# Fitting a minibinder to a MarR helical surface

The surface we are covering is almost entirely helical, with exposed hydrophobic side chains bordered by charged and polar ones. It belongs to a putative MarR transcriptional regulator from Helicobacter mustelae, and our binder is an 84-residue miniprotein.

Target sequence: MEQSHTQESIAVLENNDIIKKIFAIEKKVRAIIVESLRQFDIGFEQAKLLMILEAHEQKSKEAIHAKRIAEILCKDKTTISRAIQVLEGKGLILCQKGSGDKRAIEISLTKEGKRLVGIVYNVKIHHIQKFHQHFTQEEKENLTRLLSHLLEILE

Starting binder: GVDEAIRQTQNLLPFFQQMDGPAAAEAPDVAREAIAELERMRDAGNDDPDDILDVMAPSGQQLFRLYPRANGVHDFNEVDAASF

The predicted pose of the binder on its target:
Amino acid sequence: MEQSHTQESIAVLENNDIIKKIFAIEKKVRAIIVESLRQFDIGFEQAKLLMILEAHEQKSKEAIHAKRIAEILCKDKTTISRAIQVLEGKGLILCQKGSGDKRAIEISLTKEGKRLVGIVYNVKIHHIQKFHQHFTQEEKENLTRLLSHLLEILE
Amino acid sequence: GVDEAIRQTQNLLPFFQQMDGPAAAEAPDVAREAIAELERMRDAGNDDPDDILDVMAPSGQQLFRLYPRANGVHDFNEVDAASF
């Protein structure tokens, strides 16, 4: 009985090893990207916010609001508001009151913000290239399929 | 510096050449033009980070947009943009 519970506990820990590796991989990828962006004085979350603004501006003439950004990043409004203040202070974004809802702050990229987005693109494509060099096409397809399945389970 | 920027951009050439469609057809020329400009900077003794950024930012934007277009692998939307 006790040995059976111990073996089941070990199996549970071994099954959790996949989750531990996912967290470890995320931390390693984050650290590499942070180092790549350090010379530009951009944090990882700031870079993600700039990328969201660029993507939105490419698809819509309507402004994006802090609430939507917070949803995408899974952060509370206070955390996003603080990040927005930092980026505005660096001259990377422009904040304006919305024409519809006056409490809604419309956020857009400045010229310097668009310039830094280009650098973030460069960092992203470089890391994508490194990934491709270490795996065959079949391995990449299988890994993507398995990770997509894992995401579905967690919904 | 400029030497590292050249090396990083050079590494992208075989990556894009292995692809299909616009990425394989257009991206190598984008990368080669950026390399040529960085090489001119290096030969002039210019290692100014802002001047390097002015080359790498436009090329980075062009290369990244060519990558998702070629095979429909990525939608360029706000959720995908937040991912690295």
């Amino acid at each position: 009985m006790e040995q059976s519970h111990t073996q089941e506990s070990i199996a549970v820990l071994e099954n959790n090893d996949i989750i531990k590796k996912i967290f470890a991989i995320e931390k390693k990828v984050r650290a590499i990207i942070v180092e790549s962006l350090r010379q530009f004085d951009i944090g990882f979350e700031q870079a993600k916010l700039l990328m969201i603004l660029e993507a939105h501006e490419q698809k819509s003439k309507e402004a994006i609001h802090a609430k939507r950004i917070a949803e995408i990043l899974c952060k509370d409004k206070t955390t996003i508001s603080r990040a927005i203040q930092v980026l505005e202070g660096k001259g990377l974004i422009l904040c304006q009151k919305g024409s519809g809802d006056k409490r809604a702050i419309e956020i857009s990229l400045t010229k310097e913000g668009k310039r830094l987005v280009g650098i973030v693109y460069n960092v992203k494509i470089h890391h994508i290239q490194k990934f491709h060099q270490h795996f065959t096409q079949e391995e990449k397809e299988n890994l993507t399929r398995l990770l997509s399945h894992l995401l579905e389970i967690l919904e | 510096g400029v030497d590292e920027a050249i090396r990083q951009t050079q590494n992208l050439l075989p990556f894009f050449q292995q692809m299909d469609g616009p990425a394989a057809a257009e991206a190598p020329d984008v990368a080669r033009e950026a390399i040529a400009e960085l090489e001119r900077m290096r030969d002039a003794g210019n290692d100014d980070p802002d001047d390097i950024l002015d080359v790498m930012a436009p090329s980075g934007q062009q290369l990244f947009r060519l990558y998702p277009r070629a095979n429909g692998v990525h939608d360029f939307n706000e959720v995908d943009a937040a991912s690295f």

Every structure here is modelled, and every effect on binding is a computer's judgment of that modelled interface, with nothing measured. At each step a script mutates the best binder so far, the incumbent, and we compare the two.

## 1. R65Y

We begin in binder helix 3, where R65 forms a salt bridge with target E54 and rests against Q58. With R65Y, predicted binding is much stronger, and this becomes the incumbent.

The tyrosine hydrogen-bonds to target E54 and packs against E54, Q58 and Y121. Its ring probably adds buried surface while its hydroxyl keeps the glutamate partnered.

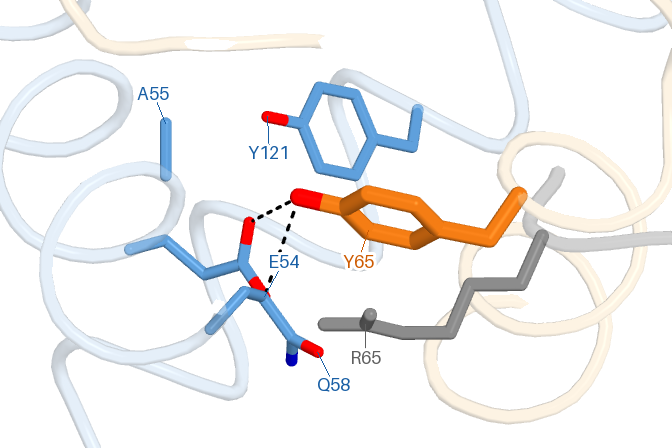
R65Y near target E54, Q58 and Y121, with the old side chain gray, the new one orange and target residues blue. Throughout, dashed lines are the polar contacts of just the one model drawn; the text goes by what most predictions agree on, which may be fewer bonds.

## 2. N11G and S59N

Binder N11, in helix 1, only grazes target Q129, and binder S59, in helix 3, only grazes N122. With N11G and S59N, the design ranks about the same, so the incumbent stays.

Both replacements remain just as peripheral, which may explain the indifference.

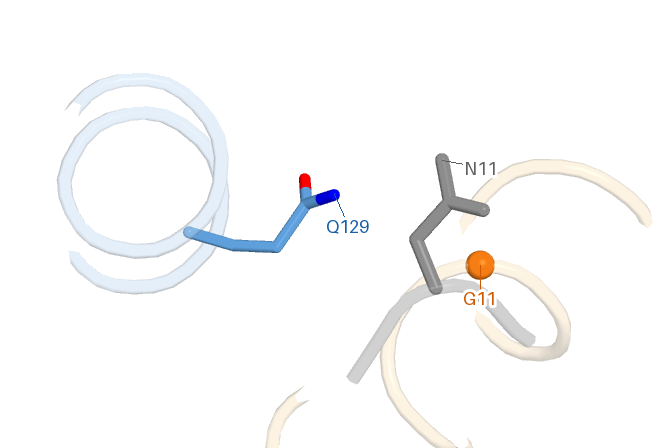
N11G beside target Q129.

## 3. D54S and F64W

In binder helix 3, D54 makes a salt bridge with target R115, while F64 lies on Y121 and K124. Together, D54S and F64W are predicted to improve binding, and both carry forward.

The serine gives up the salt bridge, and the tryptophan extends its packing to target I125. The larger ring may cover this patch more fully, but we cannot divide the credit between the mutations.

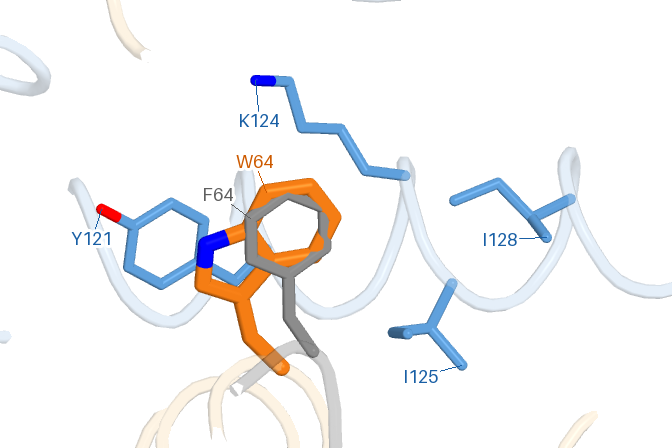
F64W among target Y121, K124, I125 and I128.

## 4. N11Q and W64F

Next, N11Q lengthens the binder residue skimming target Q129, and W64F shrinks the ring covering Y121, K124 and I125. Predicted affinity decreases sharply, and we discard the pair.

The glutamine stays marginal, while the phenylalanine loses target I125. That lost packing is a plausible cost in this background, though neither mutation is isolated.

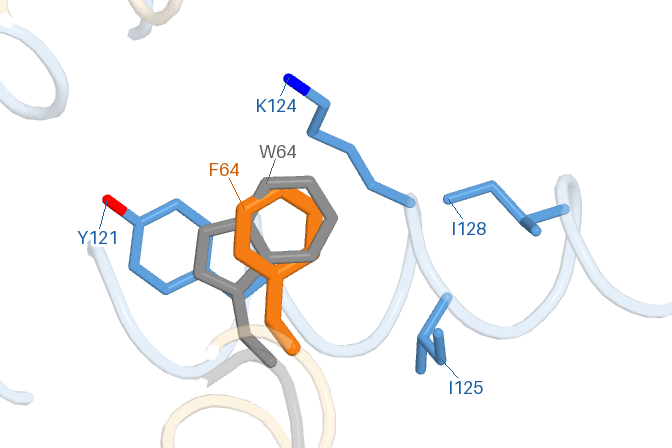
W64F facing target Y121, K124, I125 and I128.

## 5. W64F and V79E

W64F again replaces the ring on target Y121, K124 and I125, now alongside V79E in binder helix 4, where the valine brushes target I72. This design ranks far worse and is dropped.

The phenylalanine trades target I125 for I128, and the glutamate hardly reaches R68. Suspicion falls on the smaller ring, shared with step 4.

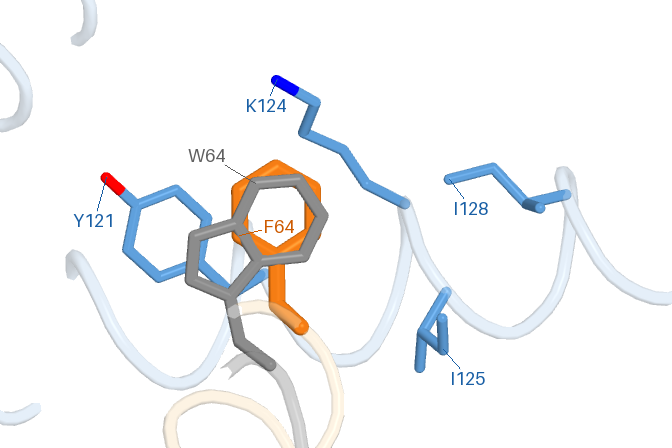
W64F with target Y121, K124, I125 and I128.

## 6. A57Y

Binder A57, in helix 3, nestles against target R115 and G118. A57Y is predicted to impair binding severely, so the alanine stays.

The modelled pose is too uncertain for us to read contacts. A glycine lets a partner helix approach closely, and there is probably no room here for a ring.

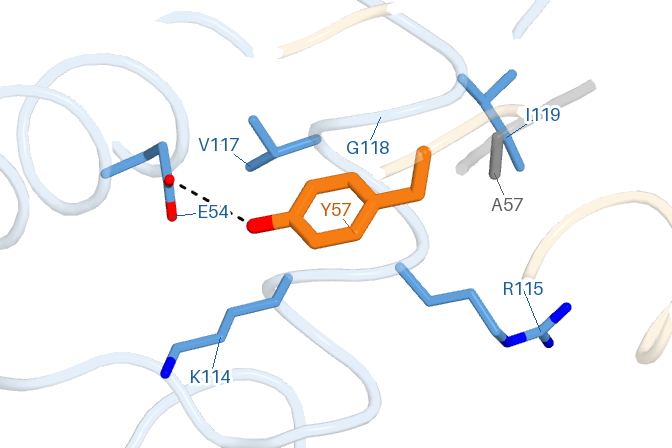
A57Y near target K114, R115, G118 and I119.

## 7. Q61K and W64F

Binder Q61, in helix 3, hydrogen-bonds to target E54 and leans on Y121, which binder W64 covers along with K124 and I125. With Q61K and W64F, predicted binding is much weaker, and neither is kept.

The lysine forms a salt bridge with target E54, but binder Y65 loses its hydrogen bond there. The phenylalanine again swaps target I125 for I128, and binder helix 1 sheds some packing. Either mutation could contribute.

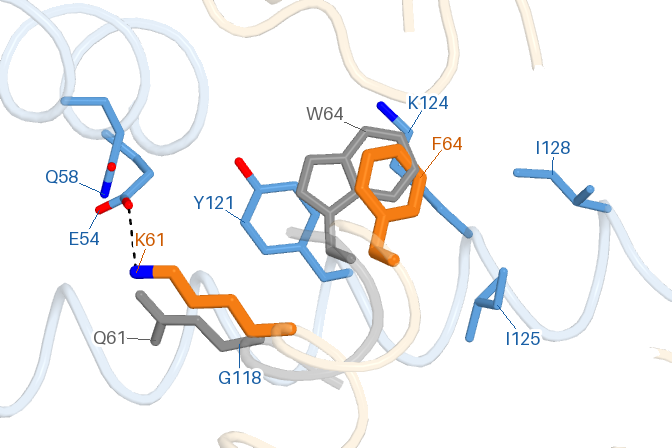
Q61K and W64F with target E54, Y121, K124, I125 and I128.

## 8. E78T and A81L

Now to binder helix 4. E78 packs against target I52, H56 and I72 and hydrogen-bonds to H56, while A81 sits on M51 and I52. E78T with A81L ranks worse, and the incumbent holds.

The threonine finds no lasting partner, and the leucine merely skims target I72. A shorter reach at one position, extra bulk at the other, or both may unseat the helix.

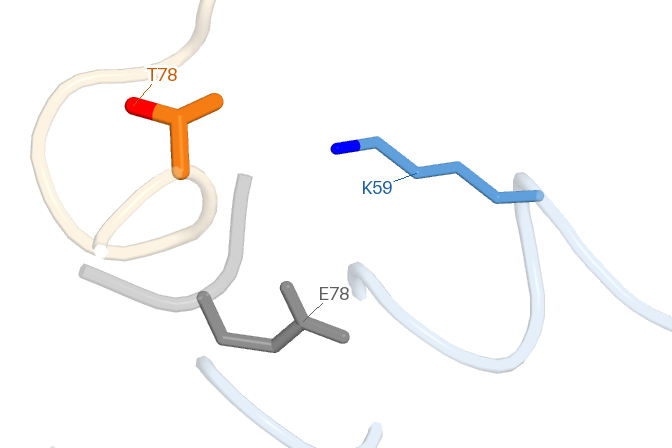
E78T near target K59, with the old binder superimposed on the new pose.

## 9. Q8M and Y67F

Binder Q8, in helix 1, rests on target H126, and binder Y67, in helix 3, spans I125 and I128. Q8M with Y67F is predicted to diminish binding greatly, so we leave both behind.

The methionine keeps target H126, but the phenylalanine holds only I128. The tyrosine's hydroxyl may help position its ring, although losing the polar glutamine could also matter.

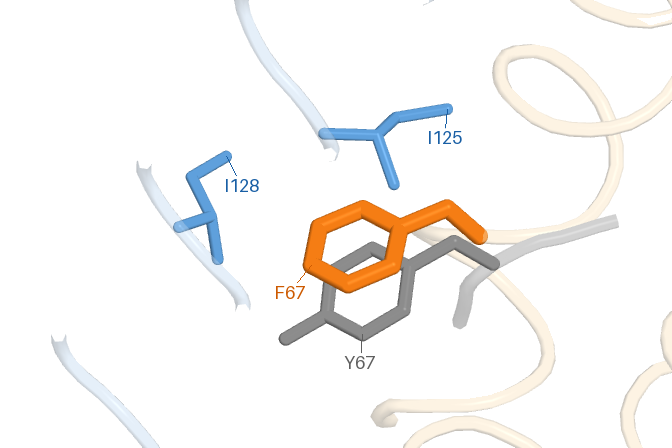
Y67F against target I125 and I128.

## 10. Q61K

Here Q61K comes alone, replacing the binder glutamine that hydrogen-bonds to target E54 and touches Y121. Predicted affinity decreases, and the glutamine remains.

The lysine keeps the packing and makes a salt bridge with target E54, so the contacts do not explain the decline. Burying a charge has a cost that pairing it does not always repay.

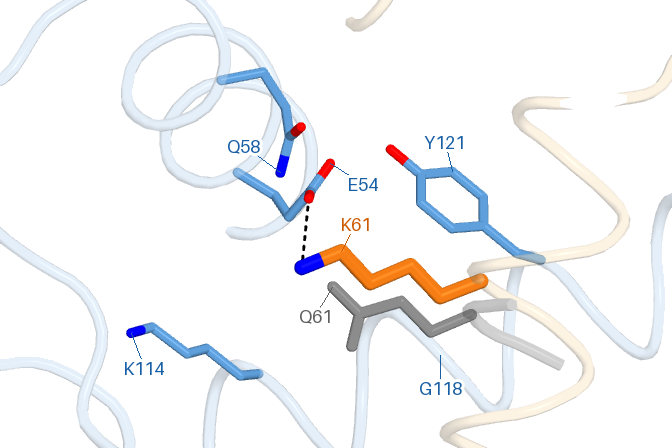
Q61K near target E54, Q58 and Y121.

## 11. V79E

V79E, on its own, replaces the binder valine at the edge of target I72. Predicted binding is essentially unchanged, and the incumbent stays.

The glutamate forms a salt bridge with target R68, perhaps too exposed to water to add much. This points toward W64F as the liability in step 5.

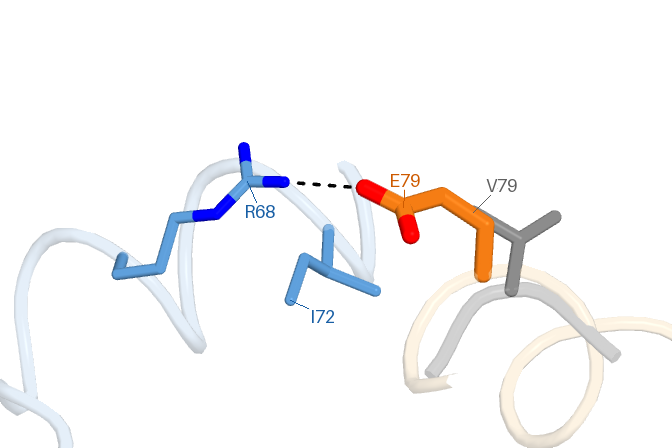
V79E beside target R68 and I72.

## 12. S83N

Binder S83, in helix 4, has no persistent contact with the target in this incumbent. S83N ranks worse and is set aside.

The asparagine finds no partner either, so local contacts offer no explanation. Farther away, binder Y67 slips off target I125, hinting at an indirect effect.

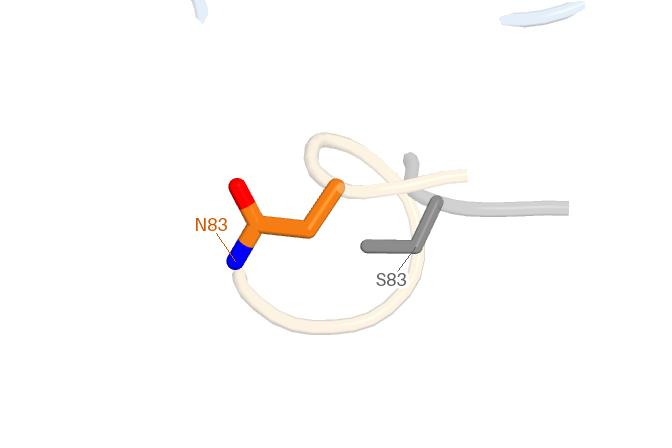
S83N, with no target residue close enough to draw.

## 13. W64F and P68L

W64F again replaces the binder ring on target Y121, K124 and I125, this time with P68L, at a helix 3 position lacking stable target contact. Predicted affinity increases, and we have a new incumbent.

The phenylalanine packs on target Y121, K124 and I128, as in steps 5 and 7, and the leucine makes no lasting contact. Since the earlier W64F designs all ranked far worse, P68L is the likely difference. Proline lacks the backbone hydrogen that a helix uses for bonding, so replacing it may settle the helix, though we have not seen P68L alone.

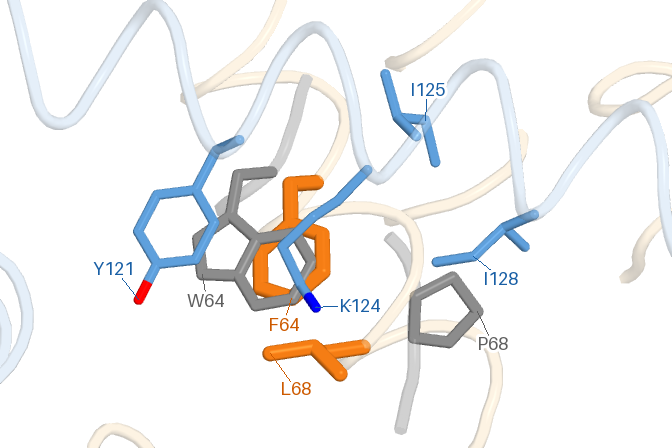
W64F and P68L near target Y121, K124, I125 and I128.

## 14. Y67N

Binder Y67 now lies across target I125 and I128 and hydrogen-bonds to H132. With Y67N, predicted binding is weaker, so the tyrosine stays.

The asparagine retains only target I125. Read alongside step 9, this suggests that the site favors both a ring and a polar tip.

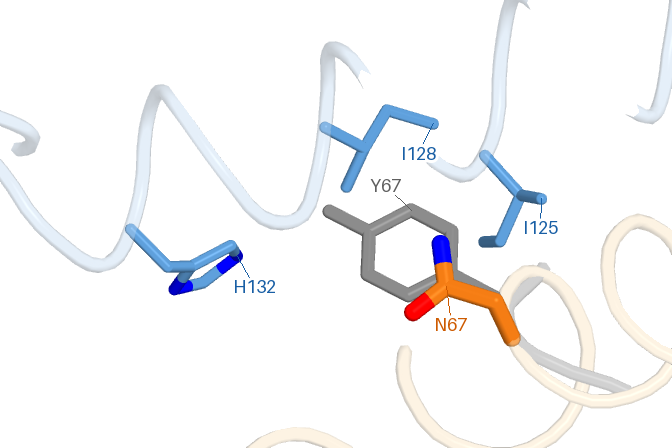
Y67N with target I125, I128 and H132.

## 15. N77D and V79E

Binder N77, in the loop before helix 4, touches target K59, while binder V79 grazes R68 and I72. N77D with V79E leaves predicted affinity about level, and neither carries forward.

The aspartate leaves target K59 and just brushes A55. The glutamate pairs with target R68 and packs on I72, so once again this salt bridge brings no evident gain.

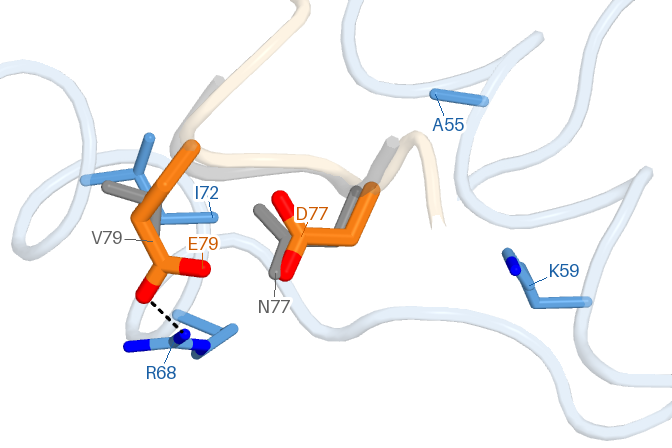
N77D and V79E near target A55, K59, R68 and I72.

## 16. A57E and E78D

Binder A57 fits against target G118 and I119, and binder E78 reaches I52, H56 and I72. A57E with E78D ranks far worse, and the incumbent stands.

The new glutamate meets target R115 and G118 without forming a salt bridge. The shorter aspartate keeps only target I72, losing the hydrogen bond to H56. Crowding and lost reach are both plausible, echoing steps 6 and 8.

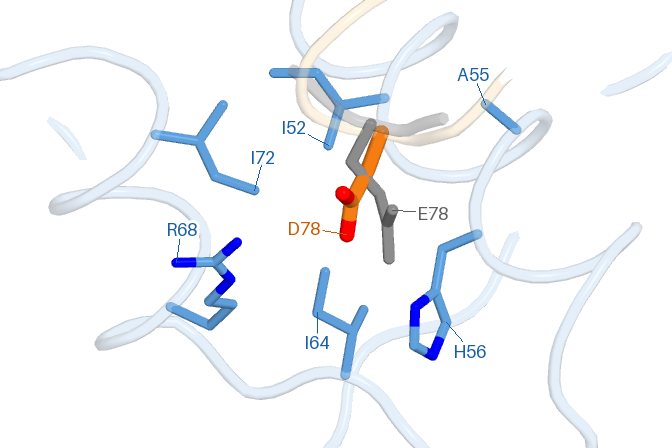
E78D near target I52, H56 and I72.

## 17. Q61K

We try Q61K in the present incumbent, where the binder glutamine hydrogen-bonds to target E54 and contacts G118 and Y121. The design ranks about the same, and we keep the glutamine.

The lysine makes its salt bridge with target E54, but binder Y65 loses hold of that residue. One interaction seems simply to replace another.

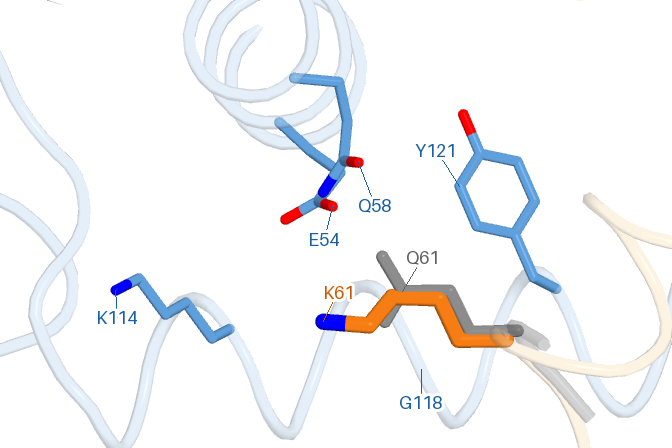
Q61K beside target E54, G118 and Y121.

## What this target wants

The best design comes from step 13 and ranks far better than the start, with a confidently modelled interface. It carries D54S, R65Y and P68L, with position 64 back at phenylalanine.

Final binder: GVDEAIRQTQNLLPFFQQMDGPAAAEAPDVAREAIAELERMRDAGNDDPDDILSVMAPSGQQLFYLYLRANGVHDFNEVDAASF

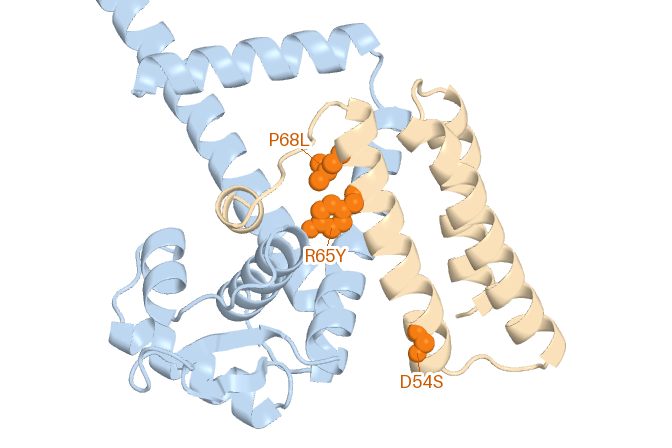
The final complex, with the target pale blue, the binder pale orange and side chains that differ from the start as orange spheres.

The predictions favor an aromatic face on binder helix 3. Tyrosine at 65, the clearest single gain, engages target E54, and tyrosine at 67 covers I125 and I128 while reaching H132. Position 64 sets a ring on target Y121 and K124, with phenylalanine faring well only when leucine replaces proline at 68. Glutamine suits binder position 61, and a small residue at 57 fits opposite target G118.

On one flank, binder Q8, L12, F15 and F16 cover the target from I125 to H132. On the other, the predictions favor a full-length glutamate at binder 78 for target H56, alanine at 81 against M51, and serine over asparagine at 83.

They argue against bulk at binder 57, shortening 78 or stripping down the tyrosine at 67. They also give little reason to chase salt bridges, since new ones to target E54 and R68 never improve predicted binding.